# Changing a nanobody against an Aeromicrobium oxidoreductase

The starting design was a 125-residue nanobody directed at an SDR family NAD(P)-dependent oxidoreductase from Aeromicrobium, or possibly one domain of it. Every structure and effect described here was computed by a model, not measured.

Target sequence: MAADRIVVGSAGDDTGARTIARRLRDEGHEIVFVGGRQSPEQLAATAVAEDAVRVVVDAGSSDAQRVRDALHALGAGDITVEPAV

Starting nanobody: DVQLVESGGGLVQPGGSLRLSCAASGRTFSSNIMGWFRQAPGKEREFVVAIILGITFNDAVSLEGRFTISRDNAKNTVYLQINSLRPEDTAVYYCASLSGSNARGFRRVSGMDYWGQGTLVTVSS

Predicted complex (target, then binder):
């Protein structure tokens, strides 16, 4: 598949996540932008519900790990979680 | 094993409301994914709404805001509030749960692990 469906969000404010979502969208990916103030549960549940293959989260490493843990609990641990660059 | 028992169905007028209940028993009410499906006469069972880790997700049919799922962990119960009922909502409504082996299947009948017996909702014309 040339284009991935990617959930993009942030645990805090959404400035960094918004910039990253734009770049990924410009690369041809399908972006589900969920904004800021997202809990790990919200990000994981959205990724499953949207059939995403990746979650890009603007958050600290502990929040990224919590997203991975939530995805694992949903049987969707193959969805990759990447911190925002 | 989990057992699911639906209740609250009945005969209602168009424009009316119903609240369906789904009581869980057996092992603890700790399923990450609970949902409601329905089957109209002569049609296949279809997804209505789900709650995943406390977050709700709807089918396009329920985008009009008429179907709301909620969860009461203290009572081991999930609810479906149906407002502004229409004759096309006539169906047997089923509660279902998925214990997390593949959450991506939550919109599919084949993806659910446990099912209730169903409760009939009839919307008279």
């Amino acid at each position: 598949m040339a284009a991935d469906r990617i959930v993009v969000g942030s645990a805090g404010d959404d400035t960094g996540a918004r910039t990253i979502a734009r770049r990924l969208r410009d690369e041809g990916h399908e972006i589900v932008f969920v904004g800021g103030r997202q809990s790990p549960e919200q990000l994981a549940a959205t990724a499953v519900a949207e059939d995403a293959v990746r979650v890009v989260v603007d958050a600290g490493s502990s929040d990224a790990q919590r997203v991975r843990d939530a995805l694992h609990a949903l049987g969707a641990g193959d969805i990759t979680v990447e911190p925002a660059v | 094993d989990v057992q699911l028992v639906e209740s609250g169905g009945g005969l209602v007028q168009p424009g009316g409301s119903l609240r369906l209940s789904c009581a869980a028993s057996g092992r603890t009410f700790s399923s990450n994914i609970m949902g409601w499906f329905r089957q109209a006469p002569g049609k296949e069972r279809e997804f209505v709404v789900a709650i995943i880790l406390g977050i709700t997700f709807n089918d396009a049919v329920s985008l009009e805001g008429r179907f709301t799922i909620s969860r009461d962990n203290a009572k081991n119960t999930v609810y479906l509030q149906i407002n502004s009922l229409r004759p096309e909502d006539t169906a047997v409504y089923y509660c279902a749960s998925l214990s997390g082996s593949n959450a991506r299947g939550f919109r599919r009948v084949s993806g659910m692990d446990y099912w209730g017996q169903g409760t009939l909702v009839t919307v008279s014309s």

Residues are numbered sequentially along each chain, not by an antibody scheme.

The nanobody sat across a helical face of the target and its adjoining loops. In CDR1, N32 hydrogen-bonded to the backbone of target A73 and, with I33, lay against L74. In CDR2, I52, L53, I55 and F57 together covered target E41, Q42, A45, T46, A49 and L74. In CDR3, G100 and A103 made backbone hydrogen bonds with target G75 and L74, F106 rested on V48 and A49, R104 formed a salt bridge with D78, and R107 hydrogen-bonded to the backbone of A49.

Each trial changed nanobody residues in the working design, the best one up to that point, and was compared with it.

## Trial 1: G54D and F57T

In CDR2, G54 had no steady contact, while F57 lay across target A45, T46 and A49. Predicted binding was stronger with the two changes, and both were carried forward.

D54 hydrogen-bonded to target Q42, and the smaller T57 touched only A49. Nanobody I52 gained V48 and A49, and L53 gained Q42, while I52 and I33 left L74 and N32 lost its hydrogen bond. The added polar contact or the resettled loop may have helped, but neither change was tested alone.

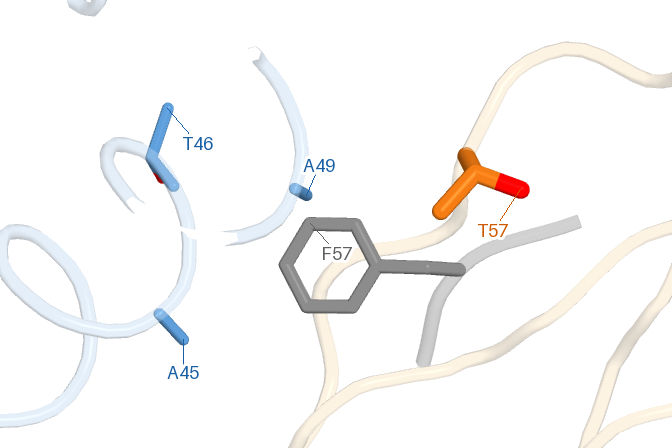
F57T beside target A45, T46 and A49, with the old side chain gray, the new one orange and target residues blue. The close-ups each come from a single predicted structure, whose polar contacts are dashed; the text goes by what most predictions agree on, which may be fewer bonds.

## Trial 2: I52V, I55L, S101D and R104N

I52 covered target A45, V48 and A49, and I55 touched A45 and T46. S101 shared a backbone hydrogen bond with target G75, while R104 paired with D78 and leaned on I79. The modelled interaction got much weaker.

The model could not place this variant reliably. Asparagine cannot form arginine's salt bridge, and valine offers less nonpolar surface than isoleucine, so several losses may have added up.

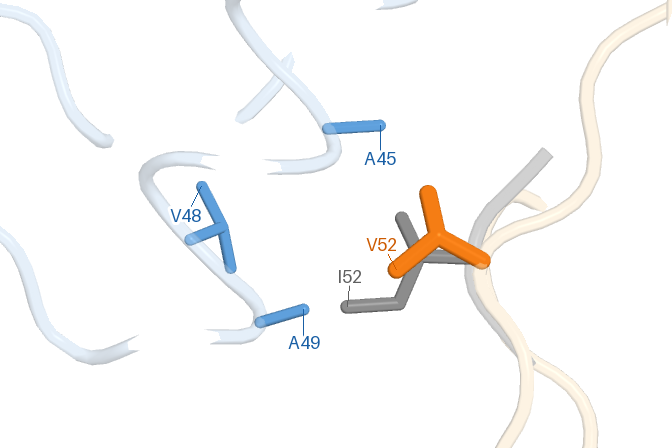
I52V laid onto the earlier pose, with target A45, V48 and A49.

## Trial 3: L53S, I55T, T57S and N102S

L53 lay against target E41, Q42 and A45, I55 against A45 and T46, and T57 against A49. N102 only grazed target L74. Predicted binding was far weaker.

No dependable pose emerged. The CDR2 changes all removed nonpolar carbon, which plausibly left too little to cover the helix.

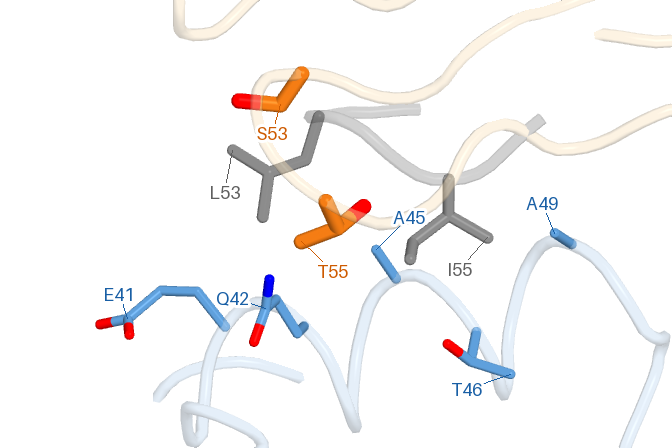
I55T and L53S on the earlier pose, with target E41, Q42, A45, T46 and A49.

## Trial 4: I52L and T57N

I52 rested on target A45, V48 and A49, and T57 also touched A49. Replacing them made predicted binding much weaker.

The variant's placement was uncertain. Leucine is as hydrophobic as isoleucine but branches farther from the backbone, so shape may matter here, though the more polar N57 could equally be responsible.

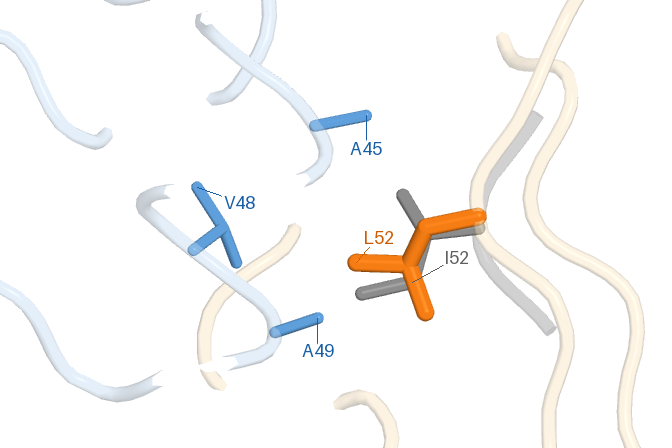
I52L with target A45, V48 and A49.

## Trial 5: R104Y and F106I

R104 held the salt bridge to target D78 and touched I79, while F106 covered V48 and A49. The modelled interaction became far weaker.

With no trustworthy pose, the cause can only be inferred. Tyrosine lacks the charge to pair with aspartate, and isoleucine lacks phenylalanine's broad face.

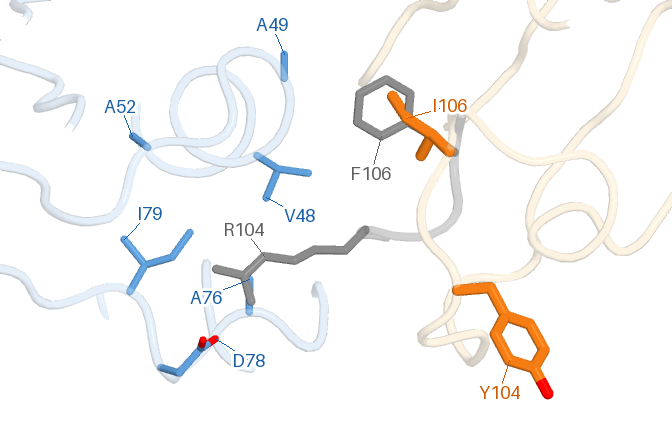
F106I and R104Y on the earlier pose, with target V48, A49, A52, A76, D78 and I79.

## Trial 6: R104Y and R107T

These CDR3 arginines each met a target aspartate: R104 paired with D78, and R107 with D51 while also bonding to the A49 backbone. Predicted binding was much weaker without them.

The model found no convincing arrangement. Removing both positive charges probably cost the loop its hold on these acidic residues.

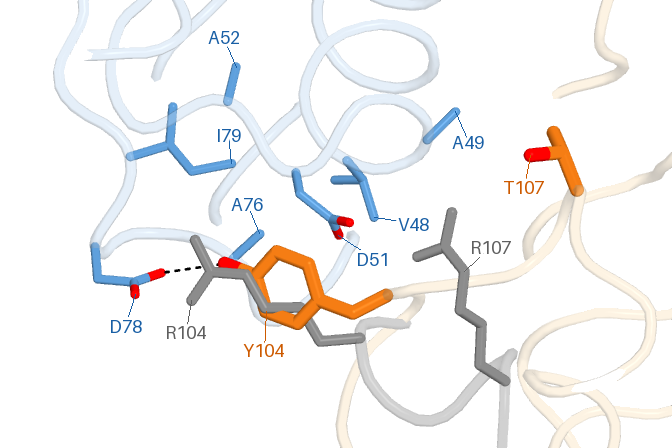
R104Y and R107T with target V48, A49, D51, A52, A76, D78 and I79.

## Trial 7: D54E and I55F

D54 hydrogen-bonded to target Q42, and I55 sat on A45 and T46. The modelled interaction got weaker.

E54 merely brushed Q42, F55 shifted to T46 and A49, and nanobody L53 lost Q42. Glutamate keeps aspartate's charge but is longer, so it may have suited the hydrogen bond less well. The bulky ring could also have displaced the loop.

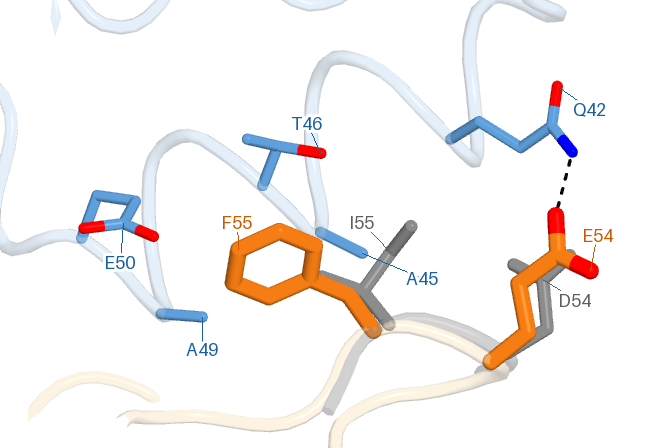
I55F and D54E with target Q42, A45, T46, A49 and E50.

## Trial 8: L53M, G100R, S101R and R107I

L53 touched target E41, Q42 and A45, G100 skimmed A73, S101 bonded to the G75 backbone, and R107 engaged A49 and D51. Together the changes left predicted binding far weaker.

No pose was reliable. Isoleucine cannot reproduce the polar bonds of R107, which is one plausible cause, but the other changes cannot be judged separately.

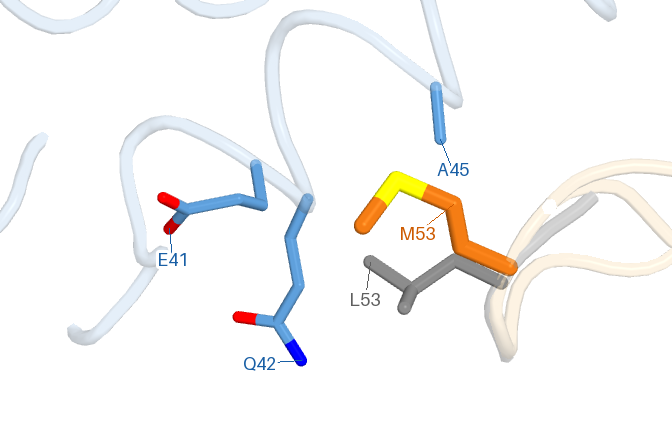
L53M on the earlier pose, with target E41, Q42 and A45.

## Trial 9: F106Y and R107L

F106 lay on target V48 and A49, and R107 bonded to the A49 backbone and D51. The result was much weaker predicted binding.

The model did not settle on a placement. Leucine removed the charge facing D51, and tyrosine may have brought a hydroxyl too near a nonpolar patch.

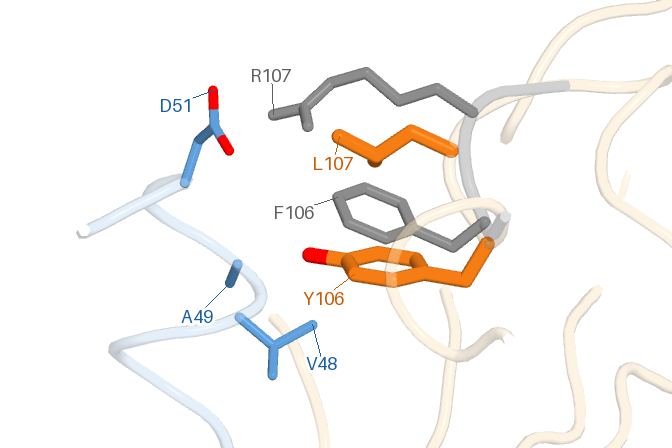
F106Y and R107L with target V48, A49 and D51.

## Trial 10: I55M, G100W, R104H and R107V

I55 contacted target A45 and T46, G100 grazed A73, and R104 and R107 paired with D78 and D51. The modelled interaction got far weaker.

The pose was again doubtful. Histidine is shorter than arginine and mostly uncharged at neutral pH, and valine is nonpolar, so both salt bridges were probably lost. That would mask any effect of the other changes.

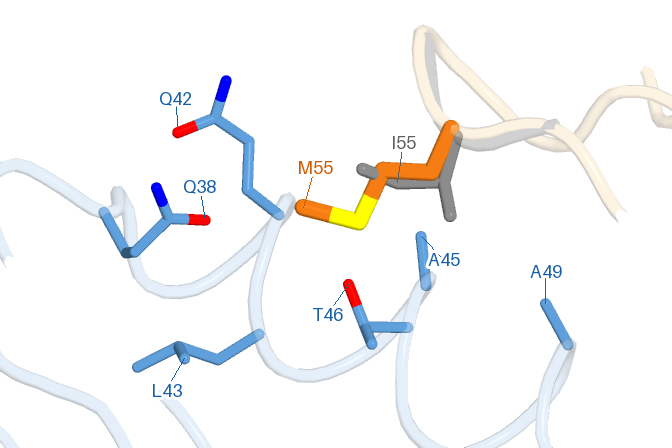
I55M on the earlier pose, with target Q38, Q42, L43, A45, T46 and A49.

## Trial 11: I52T

I52 sat against target A45, V48 and A49. With threonine in its place, predicted binding was weaker.

The nanobody adopted a different pose, in which T52 had no steady contact. Threonine branches like isoleucine but is smaller and carries a hydroxyl. This lone change suggests that nonpolar bulk at position 52 helped hold the original arrangement.

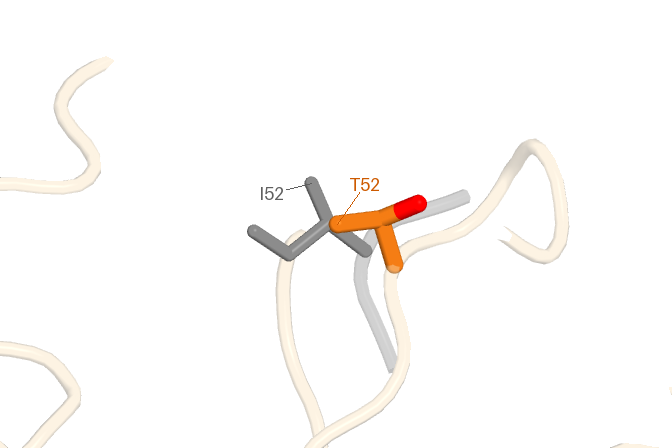
I52T with the old binder laid onto the new pose, where no target residue is near enough to draw.

## Trial 12: L53V, I55H, S101L and A103F

L53 and I55 together covered target E41, Q42, A45 and T46. S101 and A103 made backbone hydrogen bonds with target G75 and L74. Predicted binding became much weaker.

No credible pose was found. Backbone bonds require a close approach, which a phenyl ring at position 103 might block, although the CDR2 changes may also have contributed.

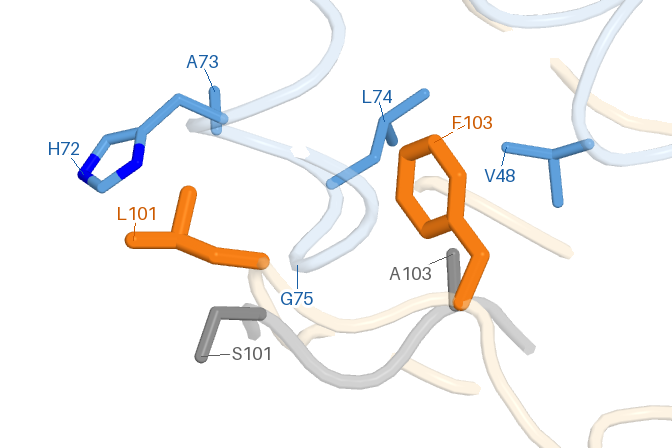
A103F and S101L on the earlier pose, with target V48, H72, A73, L74 and G75.

## Trial 13: G100Y

G100, in CDR3, made only glancing contact with target A73. The modelled interaction got stronger with tyrosine, and G100Y joined the working design.

Y100 lay against target L74. The ring may have added nonpolar contact where glycine offered no side chain, or restricted a flexible loop. Tryptophan and arginine had appeared here only alongside other changes, so they offer no clean comparison.

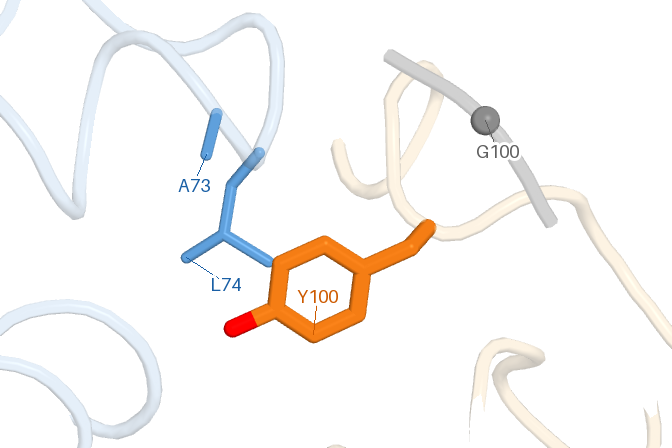
G100Y with target A73 and L74.

## Trial 14: I52T, D54N, T57Q and S101M

I52 covered target A45, V48 and A49, D54 bonded to Q42, and T57 touched A49. S101 now only brushed target A73, L74 and G75. Predicted binding was far weaker.

The variant could not be positioned with confidence. I52T had been unfavorable alone in an earlier design, making it a likely contributor.

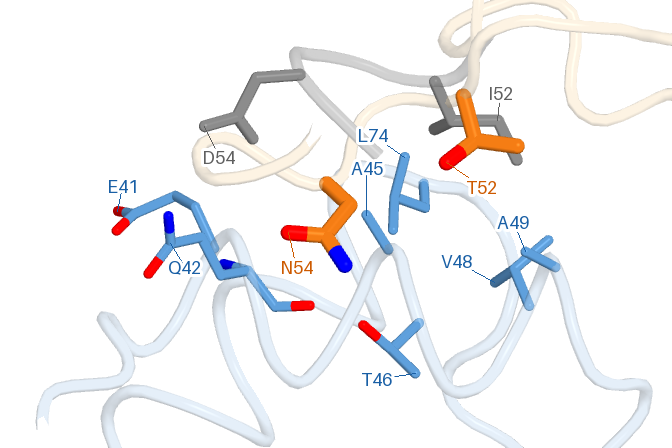
I52T and D54N on the earlier pose, with target E41, Q42, A45, T46, V48, A49 and L74.

## Trial 15: D54L and N102W

D54 hydrogen-bonded to target Q42, while N102 scarcely reached L74. These changes made the modelled interaction much weaker.

No firm pose resulted. Leucine's side chain cannot hydrogen-bond, and tryptophan may have crowded CDR3 where it approaches the target backbone.

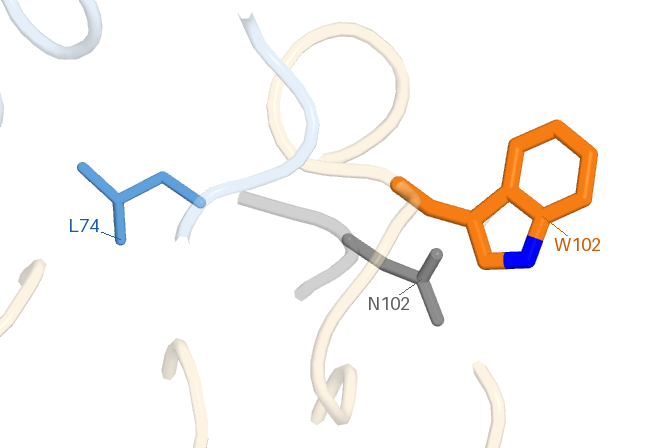
N102W with target L74.

## Trial 16: D54S, I55V, R104S and R107Y

D54 bonded to target Q42, and I55 lay on Q42 and A45. R104 touched target A76 and I79 and paired with D78, while R107 engaged A49 and D51. Predicted binding was much weaker.

The placement was unreliable. As in trials 6 and 10, both arginines were gone, which again points to the salt bridges without isolating them.

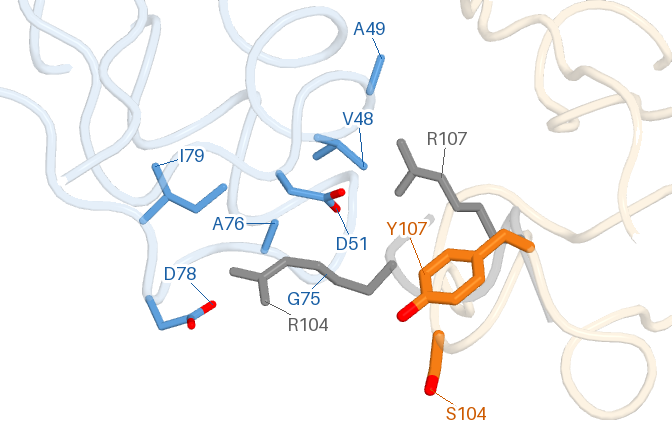
R104S and R107Y on the earlier pose, with target V48, A49, D51, G75, A76, D78 and I79.

## Trial 17: I33V, L53W, I55V and S101R

I33 had no steady contact, L53 touched target E41, I55 lay on Q42 and A45, and S101 skimmed A73, L74 and G75. The modelled interaction became stronger, and all these changes were kept.

W53 reached from target E41 to A70 and L74, and nanobody I52 regained L74. V33, V55 and R101 behaved much like their predecessors. The broad tryptophan ring spanning the helices is a plausible explanation, though it was never tested alone. I55V and S101R had each appeared in a rejected variant, showing that a poor combination can contain acceptable changes.

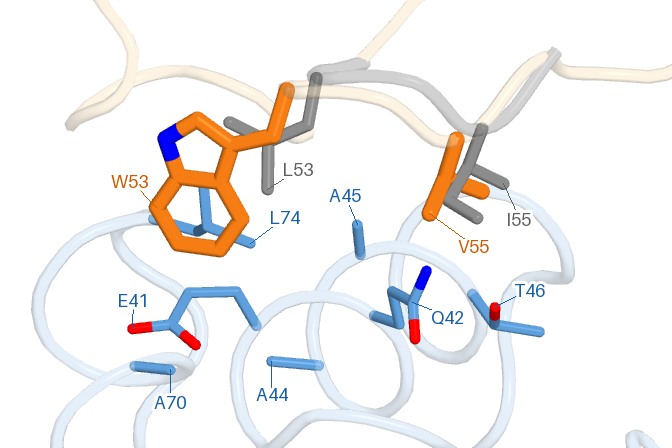
L53W and I55V with target E41, Q42, A44, A45, T46, A70 and L74.

## Trial 18: Y100F and N102E

Y100 rested on target L74, which N102 only grazed. Predicted binding was stronger, and both changes entered the working design.

E102 lay against target G75, while F100 had no steady contact. Nanobody N32 recovered its hydrogen bond to the A73 backbone, R104 exchanged I79 for V48, and V55 left Q42. These mixed shifts do not clearly explain the gain, but they suggest that a ring at position 100 need not touch L74.

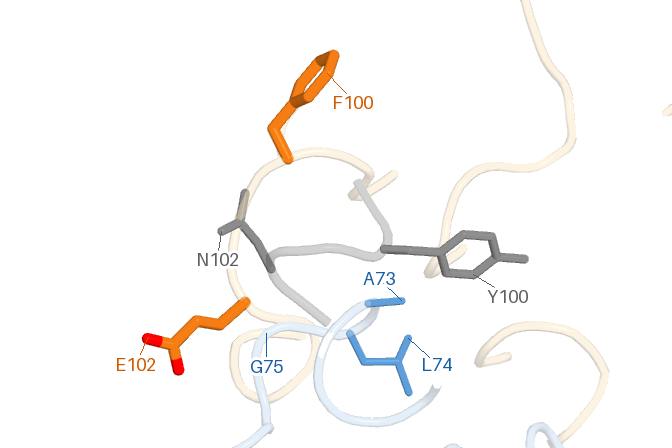
N102E and Y100F with target A73, L74 and G75.

## Trial 19: V55D

V55 sat against target A45. Changing it to aspartate made the modelled interaction far weaker.

The model produced no dependable pose. A carboxylate is costly to bury against alanine, and it might also have been repelled by the nanobody's neighboring D54.

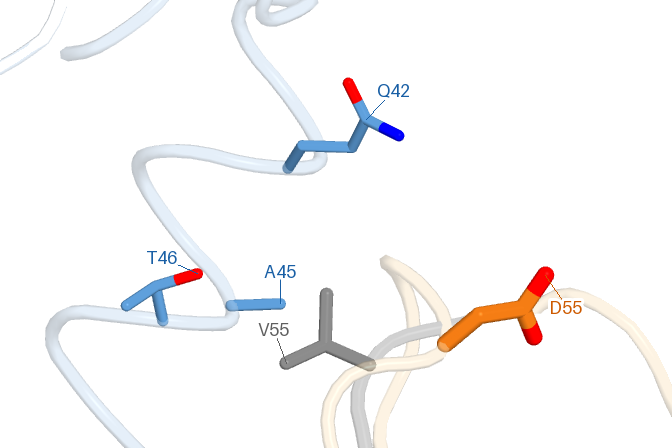
V55D on the earlier pose, with target Q42, A45 and T46.

## The final design

The design from trial 18 was the best overall. It carried I33V, L53W, G54D, I55V, F57T, G100F, S101R and N102E. Its predicted binding was much stronger than the starting design's, and its interface was modelled with confidence.

Final nanobody: DVQLVESGGGLVQPGGSLRLSCAASGRTFSSNVMGWFRQAPGKEREFVVAIIWDVTTNDAVSLEGRFTISRDNAKNTVYLQINSLRPEDTAVYYCASLSFREARGFRRVSGMDYWGQGTLVTVSS

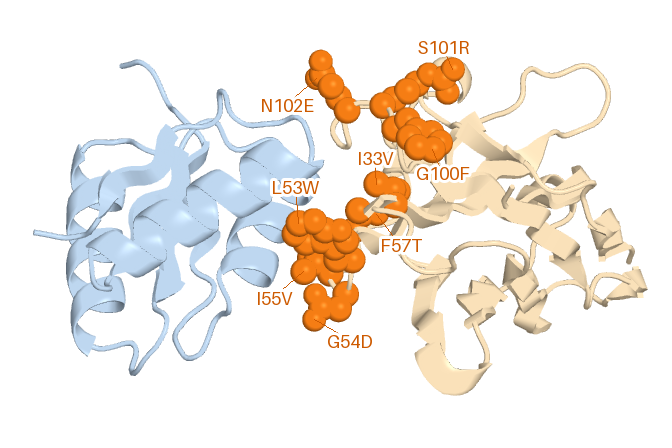
The final complex, with the target pale blue, the nanobody pale orange and side chains that differ from the start as orange spheres.

## What this target wants from a binder

The predictions favor nonpolar cover over target A45, V48, A49 and L74. On the nanobody, that meant isoleucine at 52, a compact valine or isoleucine at 55, and phenylalanine at 106, with threonine sufficient at 57. Tryptophan at 53 extended the cover across target E41, A70, A73 and L74.

They also favor polar contacts around this patch: nanobody R104 and R107 facing target D78 and D51, N32 bonding to the A73 backbone, and a small A103 bonding to the L74 backbone. Tyrosine or phenylalanine suited position 100, and glutamate at 102 was accommodated beside target G75. D54 was retained, although its bond to Q42 was not among the final contacts.

The clearest changes to avoid, because each was tested alone, are threonine at 52 and aspartate at 55. Replacing either R104 or R107 always accompanied much weaker predicted binding, though only in combinations. The same caution applies to replacing F106 or putting a bulky side chain at 102 or 103.